# Designing a minibinder against ribonuclease VapC

The target is ribonuclease VapC from Actinomycetes, a member of a family best known as the toxins of bacterial toxin-antitoxin systems. Its binding site spans helices, strands and loops, and mixes hydrophobic side chains with charged ones.

Target sequence: MIVLDASAAVEWLLGRPAAPEVAAHLADPDTIVNAPSTLGVEVASAMRGLVRGGYAGPERGRQAISDLSAADIVLHDPSPLLQRAWQLRDNLSIYDGVYVALAEVLDATLVTGDARIGRAPGITAAVDVVAVR

Starting minibinder, 89 residues long: NEIRRLNKLLKFIESMLKILIKALSSGNPNTDKIEILLQLLDQYIKKLTKIVDKMNDVPPKIKPKVKRLIKAFKRLKKAYKKLKKRKKK

Predicted complex (target, then binder):
């Protein structure tokens, strides 16, 4: 199993250099891809930021949200994960802590575009930092 | 397509039950992790039951598998309740 965070999902949806690594996980029929149910909101928020900054057009954002909705990702209620995310709050945002907590509970590797998550103390999940350039 | 999604959900629940068994068998069980696993499994077993109850043409192999998964989950919930009682003493 893997847990896919919003940064890695954005890399995949935009076809950035890390996209093949993320796509390989999604294409593997033996790999279950997991995320908190907030993933879509976080990706949409990231796409909005890119559109407002002039890095993507609005149609690219619309297509990315459609592609994410069609992806075979198991979505989890984040409510049971909040106490563990709270324990990690000194080094991780609550959003990032929820992804880490999900990966810890599922004995899954967290796939992320954010190297800072891989360096956070006190996490017990394996972290796969995809190449971001 | 519907049967493929059902088989994927079954595989996922089986994987979570294996994780729960491993966590319960640890020499120093992590009760926070176990409680999260129980909450998530409860949600997914309810989802599985709803899907199976609504299907007209459930493959004959699926119903015994669902019964076995529900029975295993109930047994593991009982095992955890006993473990939690012992830790309070």
């Amino acid at each position: 199993m893997i847990v896919l965070d919003a940064s890695a999902a954005v890399e995949w949806l935009l076809g950035r250099p890390a996209a093949p690594e993320v796509a390989a996980h999604l294409a593997d029929p033996d790999t279950i891809v997991n995320a908190p149910s907030t993933l879509g909101v976080e990706v949409a928020s990231a796409m909005r930021g890119l559109v407002r900054g002039g890095y993507a057009g609005p149609e690219r954002g619309r297509q990315a949200i459609s592609d994410l909705s069609a992806a075979d990702i198991v979505l989890h209620d984040p409510s049971p994960l909040l106490q563990r995310a709270w324990q990690l709050r000194d080094n991780l945002s609550i959003y990032d802590g929820v992804y880490v907590a999900l990966a810890e509970v599922l004995d899954a590797t967290l796939v992320t575009g954010d190297a800072r998550i891989g360096r956070a103390p006190g996490i017990t999940a394996a972290v796969d930092v995809v190449a971001v350039r | 397509n519907e049967i493929r999604r059902l088989n994927k959900l079954l595989k996922f629940i089986e994987s979570m039950l294996k994780i729960l068994i491993k966590a319960l068998s640890s020499g120093n069980p992590n009760t926070d992790k176990i409680e999260i696993l129980l909450q998530l499994l409860d949600q997914y077993i309810k989802k599985l039951t709803k899907i199976v109850d609504k299907m007209n043409d459930v493959p004959p192999k699926i119903k015994p598998k669902v019964k076995r998964l529900i029975k295993a989950f109930k047994r593991l919930k009982k095992a955890y309740k006993k473990l939690k009682k012992r830790k309070k003493k």

The binder meets this site with two helices. At the start, helix 1 runs from the target's Asp72, past Val74 and His76, to Leu106, while helix 2 lies against target residues that include His76, Pro80 and Val105.

All structures and effects on binding described here are computed predictions, not measurements. Each design makes one substitution in the parent sequence, meaning the best design up to that point.

## Around the target's Asp72 and Asp107 loops

What does Ile19Arg, in binder helix 1, do?

It is predicted to weaken binding greatly, and the parent sequence stays as it is. Ile19 rests against the target's Leu106. Arginine keeps that contact, hydrogen-bonds to the Leu106 backbone and forms a salt bridge with the target's Asp107. The added contacts do not explain the loss, though the cost of drawing a charged group out of water may outweigh them.

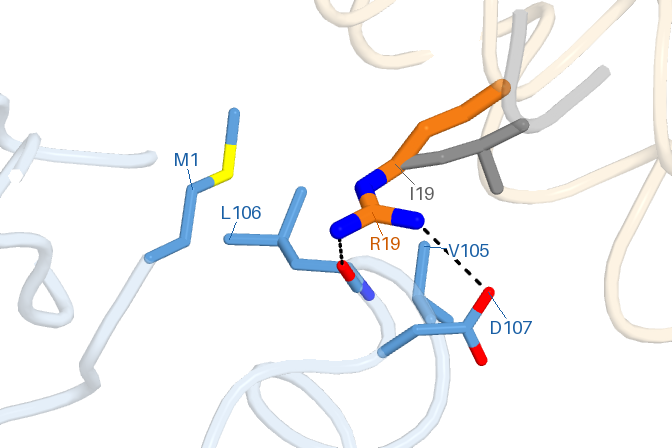
Ile19Arg beside target Met1, Val105, Leu106 and Asp107, with the old side chain in gray, the new one in orange and target residues in blue. Throughout, dashed lines are the polar contacts of just the one model drawn; the text goes by what most predictions agree on, which may be fewer bonds.

How does Lys8Ile, earlier in the same helix, fare?

This design is predicted to bind better and becomes the parent sequence. Lys8 forms a salt bridge with the target's Asp72, whereas isoleucine simply leans against it. The binder's Arg4 and Arg5 now pair with Asp72 instead, and its Phe12 reaches the target's Leu106. The gain may come from placing a nonpolar side chain at the interface while its neighbours take over the charge pairing.

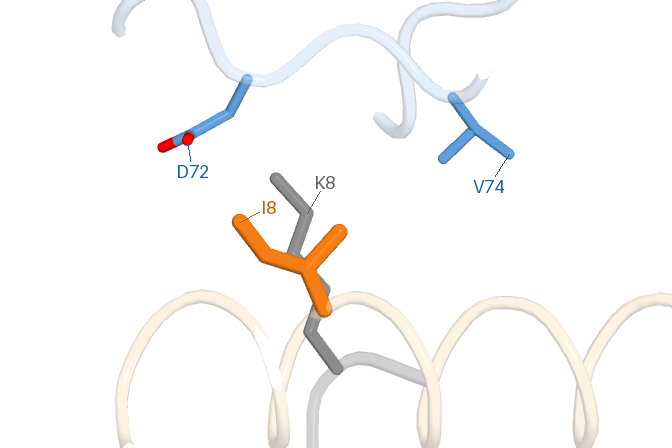
Lys8Ile with target Asp72 and Val74.

What follows from Lys33Glu in binder helix 2?

Predicted affinity is far lower, so lysine stays. In the parent sequence, Lys33 hydrogen-bonds to the backbone of the target's Glu104, lies against Val105 and pairs with Asp107. The glutamate design cannot be placed on the target with confidence, so its contacts are unknown. A likely cause of the loss is that charge reversal turns attraction to this acidic patch into repulsion.

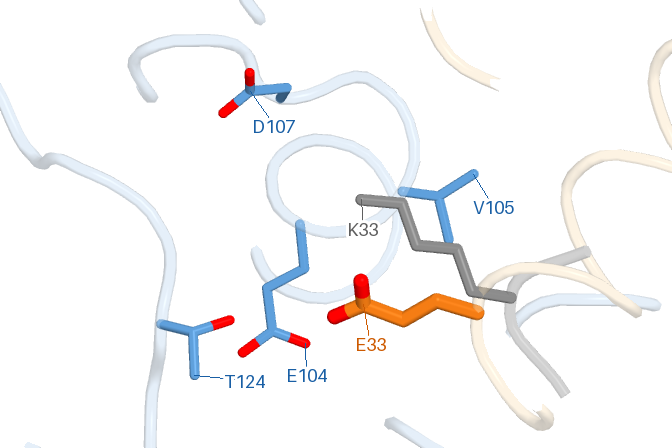
Lys33Glu near target Glu104, Val105, Asp107 and Thr124.

What is the effect of Lys11Arg in helix 1?

It is predicted to be about neutral and is not carried forward. Either residue hydrogen-bonds to the backbone of the target's Pro29 and touches its Ile32, suggesting that both long, basic side chains can fill this role. Elsewhere, binder Ile36 loses contact with target Pro80, at no evident cost.

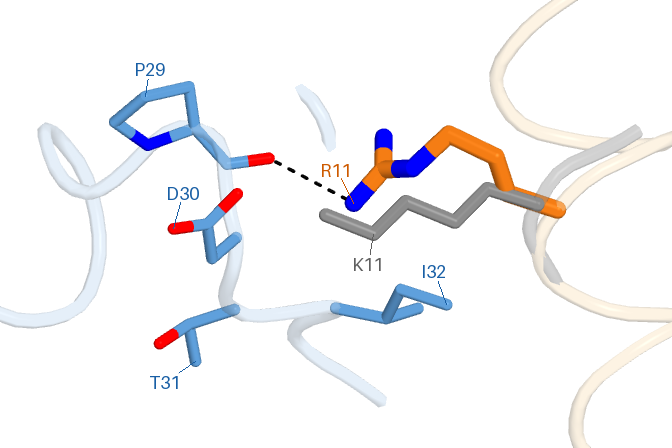
Lys11Arg alongside target Pro29, Asp30, Thr31 and Ile32.

How does the binder respond to Met16Trp, midway along helix 1?

It is predicted to bind much worse, and methionine is retained. Met16 touches the target's Leu106, and tryptophan extends to Met1 and His76 as well. Other contacts appear too, including binder Leu40 against target Pro80. These additions do not account for the result, but a large, rigid ring may fit poorly where flexible methionine can adapt.

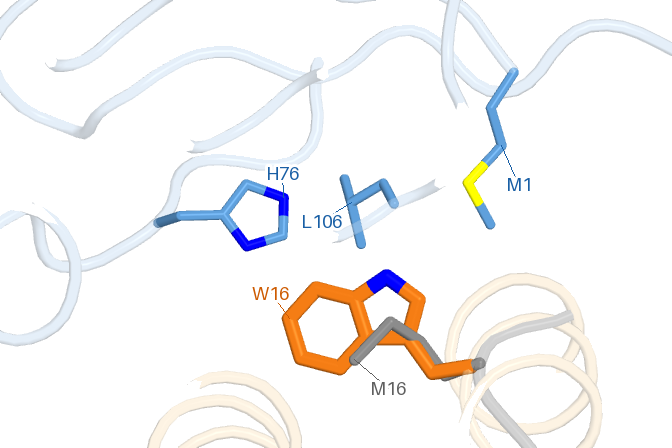
Met16Trp among target Met1, His76 and Leu106.

What does Ile19Arg do now that the binder carries Ile8?

It is again predicted to be strongly deleterious and is dropped. Arginine keeps isoleucine's contact with the target's Leu106 and adds a hydrogen bond to that residue's backbone, this time without a salt bridge. A large predicted loss therefore occurs whether or not the new charge pairs with the target's Asp107.

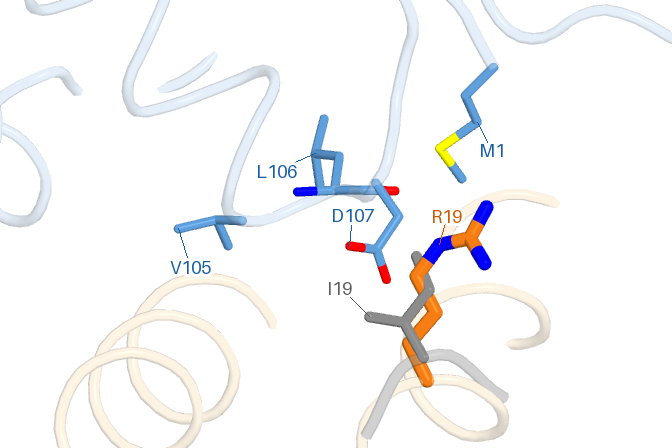
Ile19Arg with target Met1, Val105, Leu106 and Asp107.

What about Arg4Gln, near the start of helix 1?

The substitution is expected to hurt binding, so the parent sequence keeps arginine. The salt bridge from Arg4 to the target's Asp72 becomes a hydrogen bond from a neutral amide. Since glutamine still reaches the same partner, the positive charge is probably what is missed.

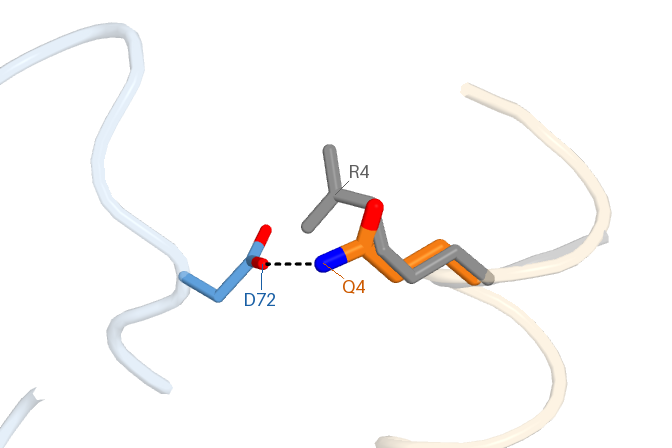
Arg4Gln next to target Asp72.

## Helix 2 and the flanks of the site

What happens with Ile36Phe in binder helix 2?

Predicted affinity is lower, and the design is set aside. Ile36 sits against the target's Pro80 and Val105, and phenylalanine also touches Leu81. However, binder Gln39 loses contact with target Pro80, and binder Arg5 loses its salt bridge to target Asp72. The larger ring may shift how the binder sits.

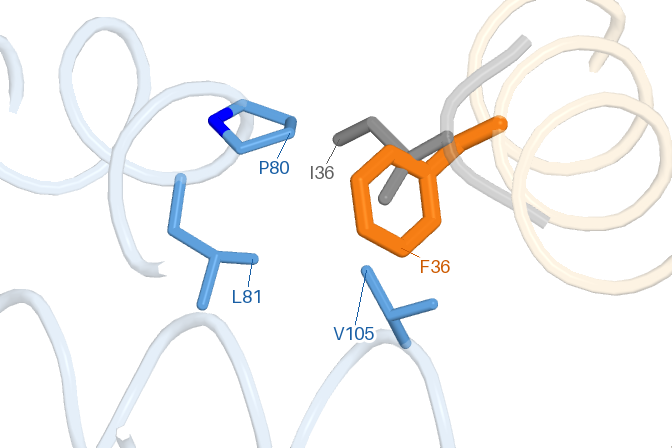
Ile36Phe with target Pro80, Leu81 and Val105.

How does Leu37His, at the next binder position, compare with the parent sequence?

It is predicted to bind far worse, so leucine remains. Both side chains contact the target's Val105, and histidine adds a hydrogen bond to its backbone, while binder Ile36 comes away from target Pro80. A polar ring seems a poor replacement for an aliphatic side chain against valine, even with the added bond.

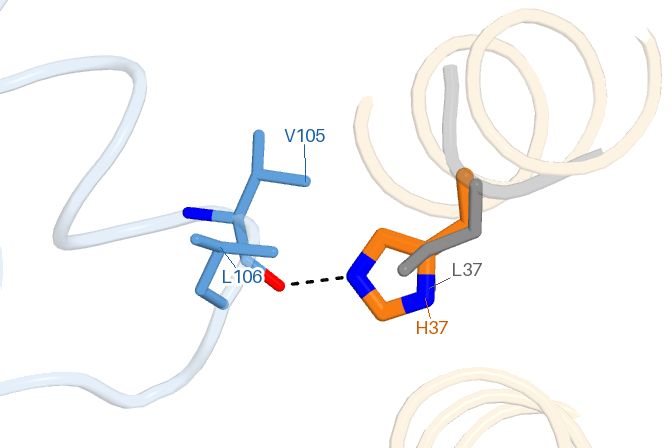
Leu37His beside target Val105 and Leu106.

Back in helix 1, what comes of Arg4Leu?

It is predicted to weaken binding sharply and is not kept. Where arginine pairs with the target's Asp72, leucine finds no lasting contact. Binder Arg5 also loses its bridge to Asp72, and binder Phe12 no longer touches target Leu106. The predictions at position 4 thus follow a chemical order, with a salt bridge ahead of a neutral hydrogen bond, and that ahead of no interaction.

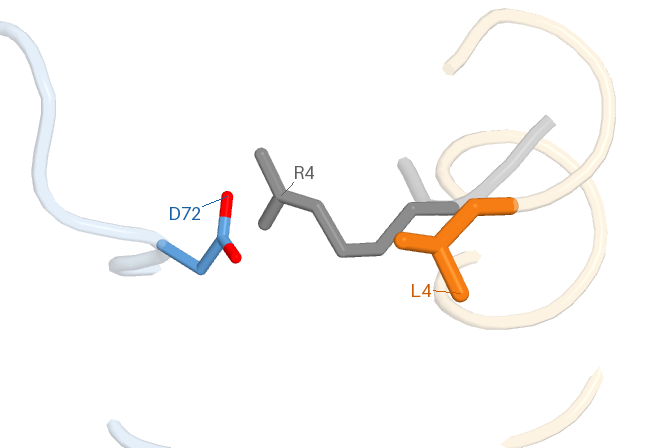
Arg4Leu with target Asp72.

What does Asp32Gln do in binder helix 2?

It is predicted to strengthen binding, and it joins Lys8Ile in the parent sequence. Asp32 has no stable contact with the target, whereas glutamine lies against the target's Arg84. Binder Gln43 also regains a hydrogen bond to target Asp77 that disappears with Lys8Ile. Glutamine's longer reach may be responsible, as may the removal of a negative charge near a site rich in acidic residues.

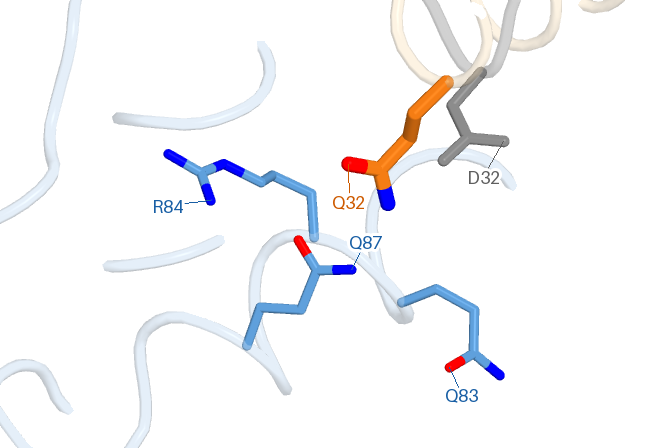
Asp32Gln near target Gln83, Arg84 and Gln87.

With Gln32 in the binder, how does Ile19Arg fare?

The design is predicted to bind worse, and isoleucine stays. Beyond the original contact with the target's Leu106, arginine touches Met1, bonds to the Leu106 backbone and pairs with Asp107. Once more, a richer set of contacts fails to explain the outcome.

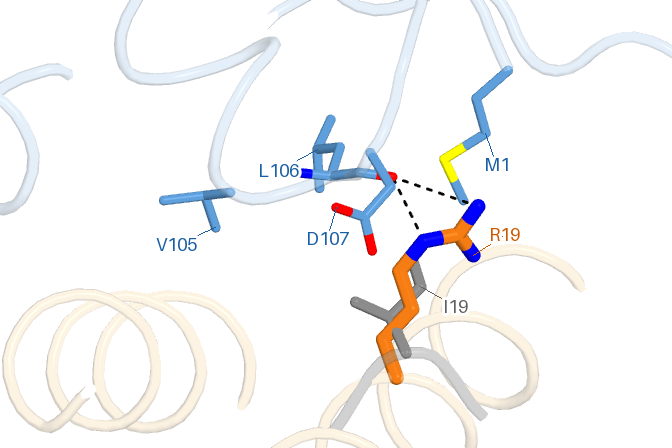
Ile19Arg alongside target Met1, Val105, Leu106 and Asp107.

What is the result of Gln39Asn in helix 2?

Predicted affinity is essentially unchanged, and the parent sequence keeps glutamine. Asparagine is shorter by a methylene group but still touches the target's Pro80. This contact appears to tolerate either length of amide side chain.

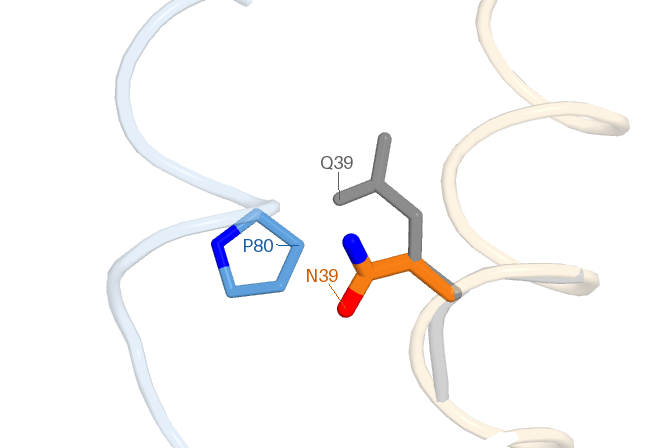
Gln39Asn beside target Pro80.

## The middle of helix 1

How does Phe12Leu affect the binder?

It is predicted to be strongly beneficial, and this design becomes the parent sequence. Phe12 contacts the target's Met1, Ile32, Val74, His76 and Leu106, while leucine retains only His76. In helix 2, binder Lys33 picks up its hydrogen bond to the target's Glu104 backbone, which comes and goes between models, and binder Gln43 settles against target Asp77. The reduced contact at position 12 does not itself explain the gain. Possibly the aromatic ring crowds the interface, and leucine lets both helices seat more comfortably.

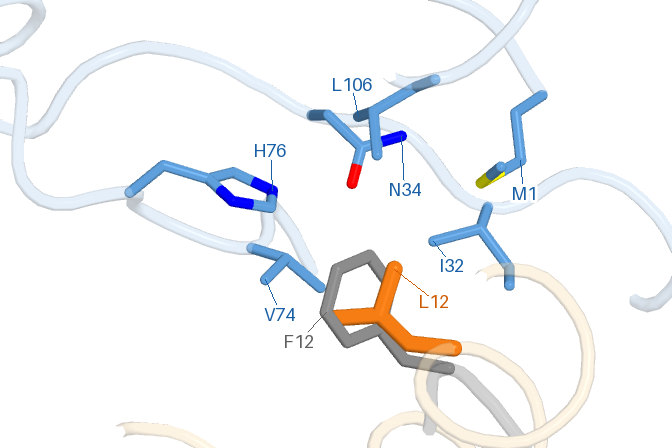
Phe12Leu among target Met1, Ile32, Asn34, Val74, His76 and Leu106.

What does Ile19Arg do alongside the binder's new Leu12?

It is expected to hurt binding here too and is not adopted. Ile19 now touches both Leu106 and Asp107 of the target. Arginine adds contact with Met1, the hydrogen bond to the Leu106 backbone and the salt bridge to Asp107, while binder Lys33 loses its bond to target Glu104. Predicted losses in every background suggest that this position suits a compact hydrophobic residue better than a long, charged one.

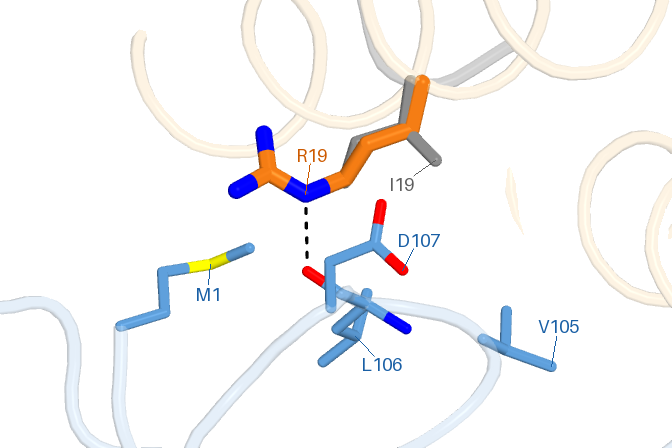
Ile19Arg near target Met1, Val105, Leu106 and Asp107.

And Met16Arg, a helical turn away?

Predicted affinity is much lower, so methionine stays. Arginine preserves the contact with the target's Leu106, hydrogen-bonds to the backbones of Val105 and Leu106, and pairs with Asp107. Meanwhile binder Ile8 leaves target Asp72, binder Lys11 loses its bond to target Pro29, and binder Leu12 trades target His76 for Met1. Accommodating arginine may pull helix 1 out of position, and as with tryptophan, the side chain may simply be too large.

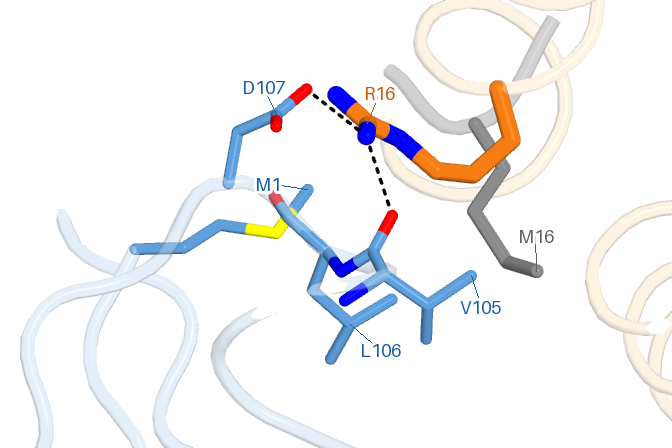
Met16Arg with target Met1, Val105, Leu106 and Asp107.

What does Leu17Asn, the next position in helix 1, do?

It is predicted to be roughly neutral, leaving the parent sequence unchanged. Neither leucine nor asparagine makes a persistent contact with the target, which probably explains why the change in polarity matters so little.

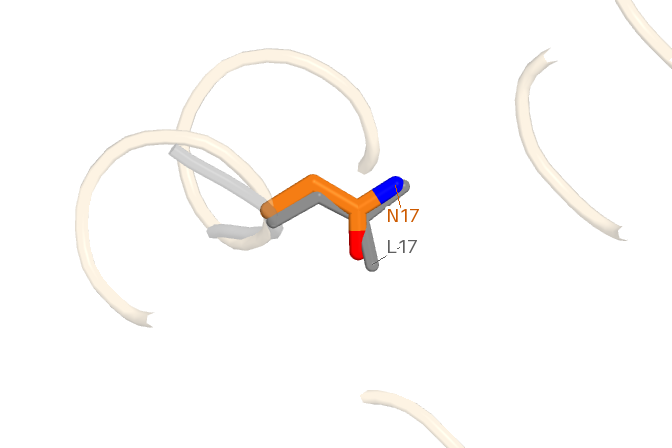
Leu17Asn in the binder, with no target residue close enough to be drawn.

## The interface as a whole

The best design overall combines Lys8Ile, Phe12Leu and Asp32Gln. It is predicted to bind far better than the starting design, and its interface is modelled with confidence.

Final sequence: NEIRRLNILLKLIESMLKILIKALSSGNPNTQKIEILLQLLDQYIKKLTKIVDKMNDVPPKIKPKVKRLIKAFKRLKKAYKKLKKRKKK

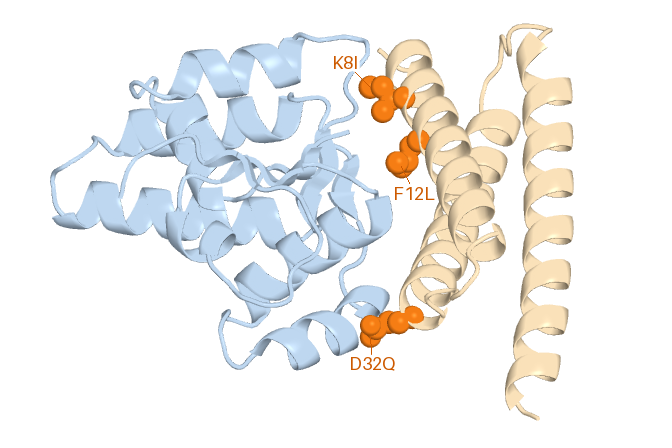
The final complex, with the target in pale blue, the binder in pale orange and the side chains changed by Lys8Ile, Phe12Leu and Asp32Gln as orange spheres.

What does this target want from a binder?

The predictions favor positive charge at particular places: binder Arg4, accompanied by Arg5, facing the target's Asp72, and binder Lys33 facing its Asp107. Between them, they favor medium-sized, nonaromatic hydrophobic side chains, namely the binder's Ile8, Leu12, Met16 and Ile19 in helix 1 and Ile36 and Leu37 in helix 2. These cover a target surface that includes His76, Pro80, Val105 and Leu106.

Among the polar positions, glutamine is preferred to aspartate at binder position 32, beside the target's Arg84. Binder position 11 accepts lysine or arginine, and position 39 glutamine or asparagine. The binder's Gln43 and Tyr44 supply modelled hydrogen bonds along target Leu75 to Asp77, although no substitution tests them.

The predictions argue against removing the charge at binder position 4 or reversing it at 33, against aromatic rings at 12, 16 and 36, and against arginine at 16 or 19 and histidine at 37. In the middle of this site, they favor a modest hydrophobic side chain over a larger or more polar one, even when the alternative makes more contacts.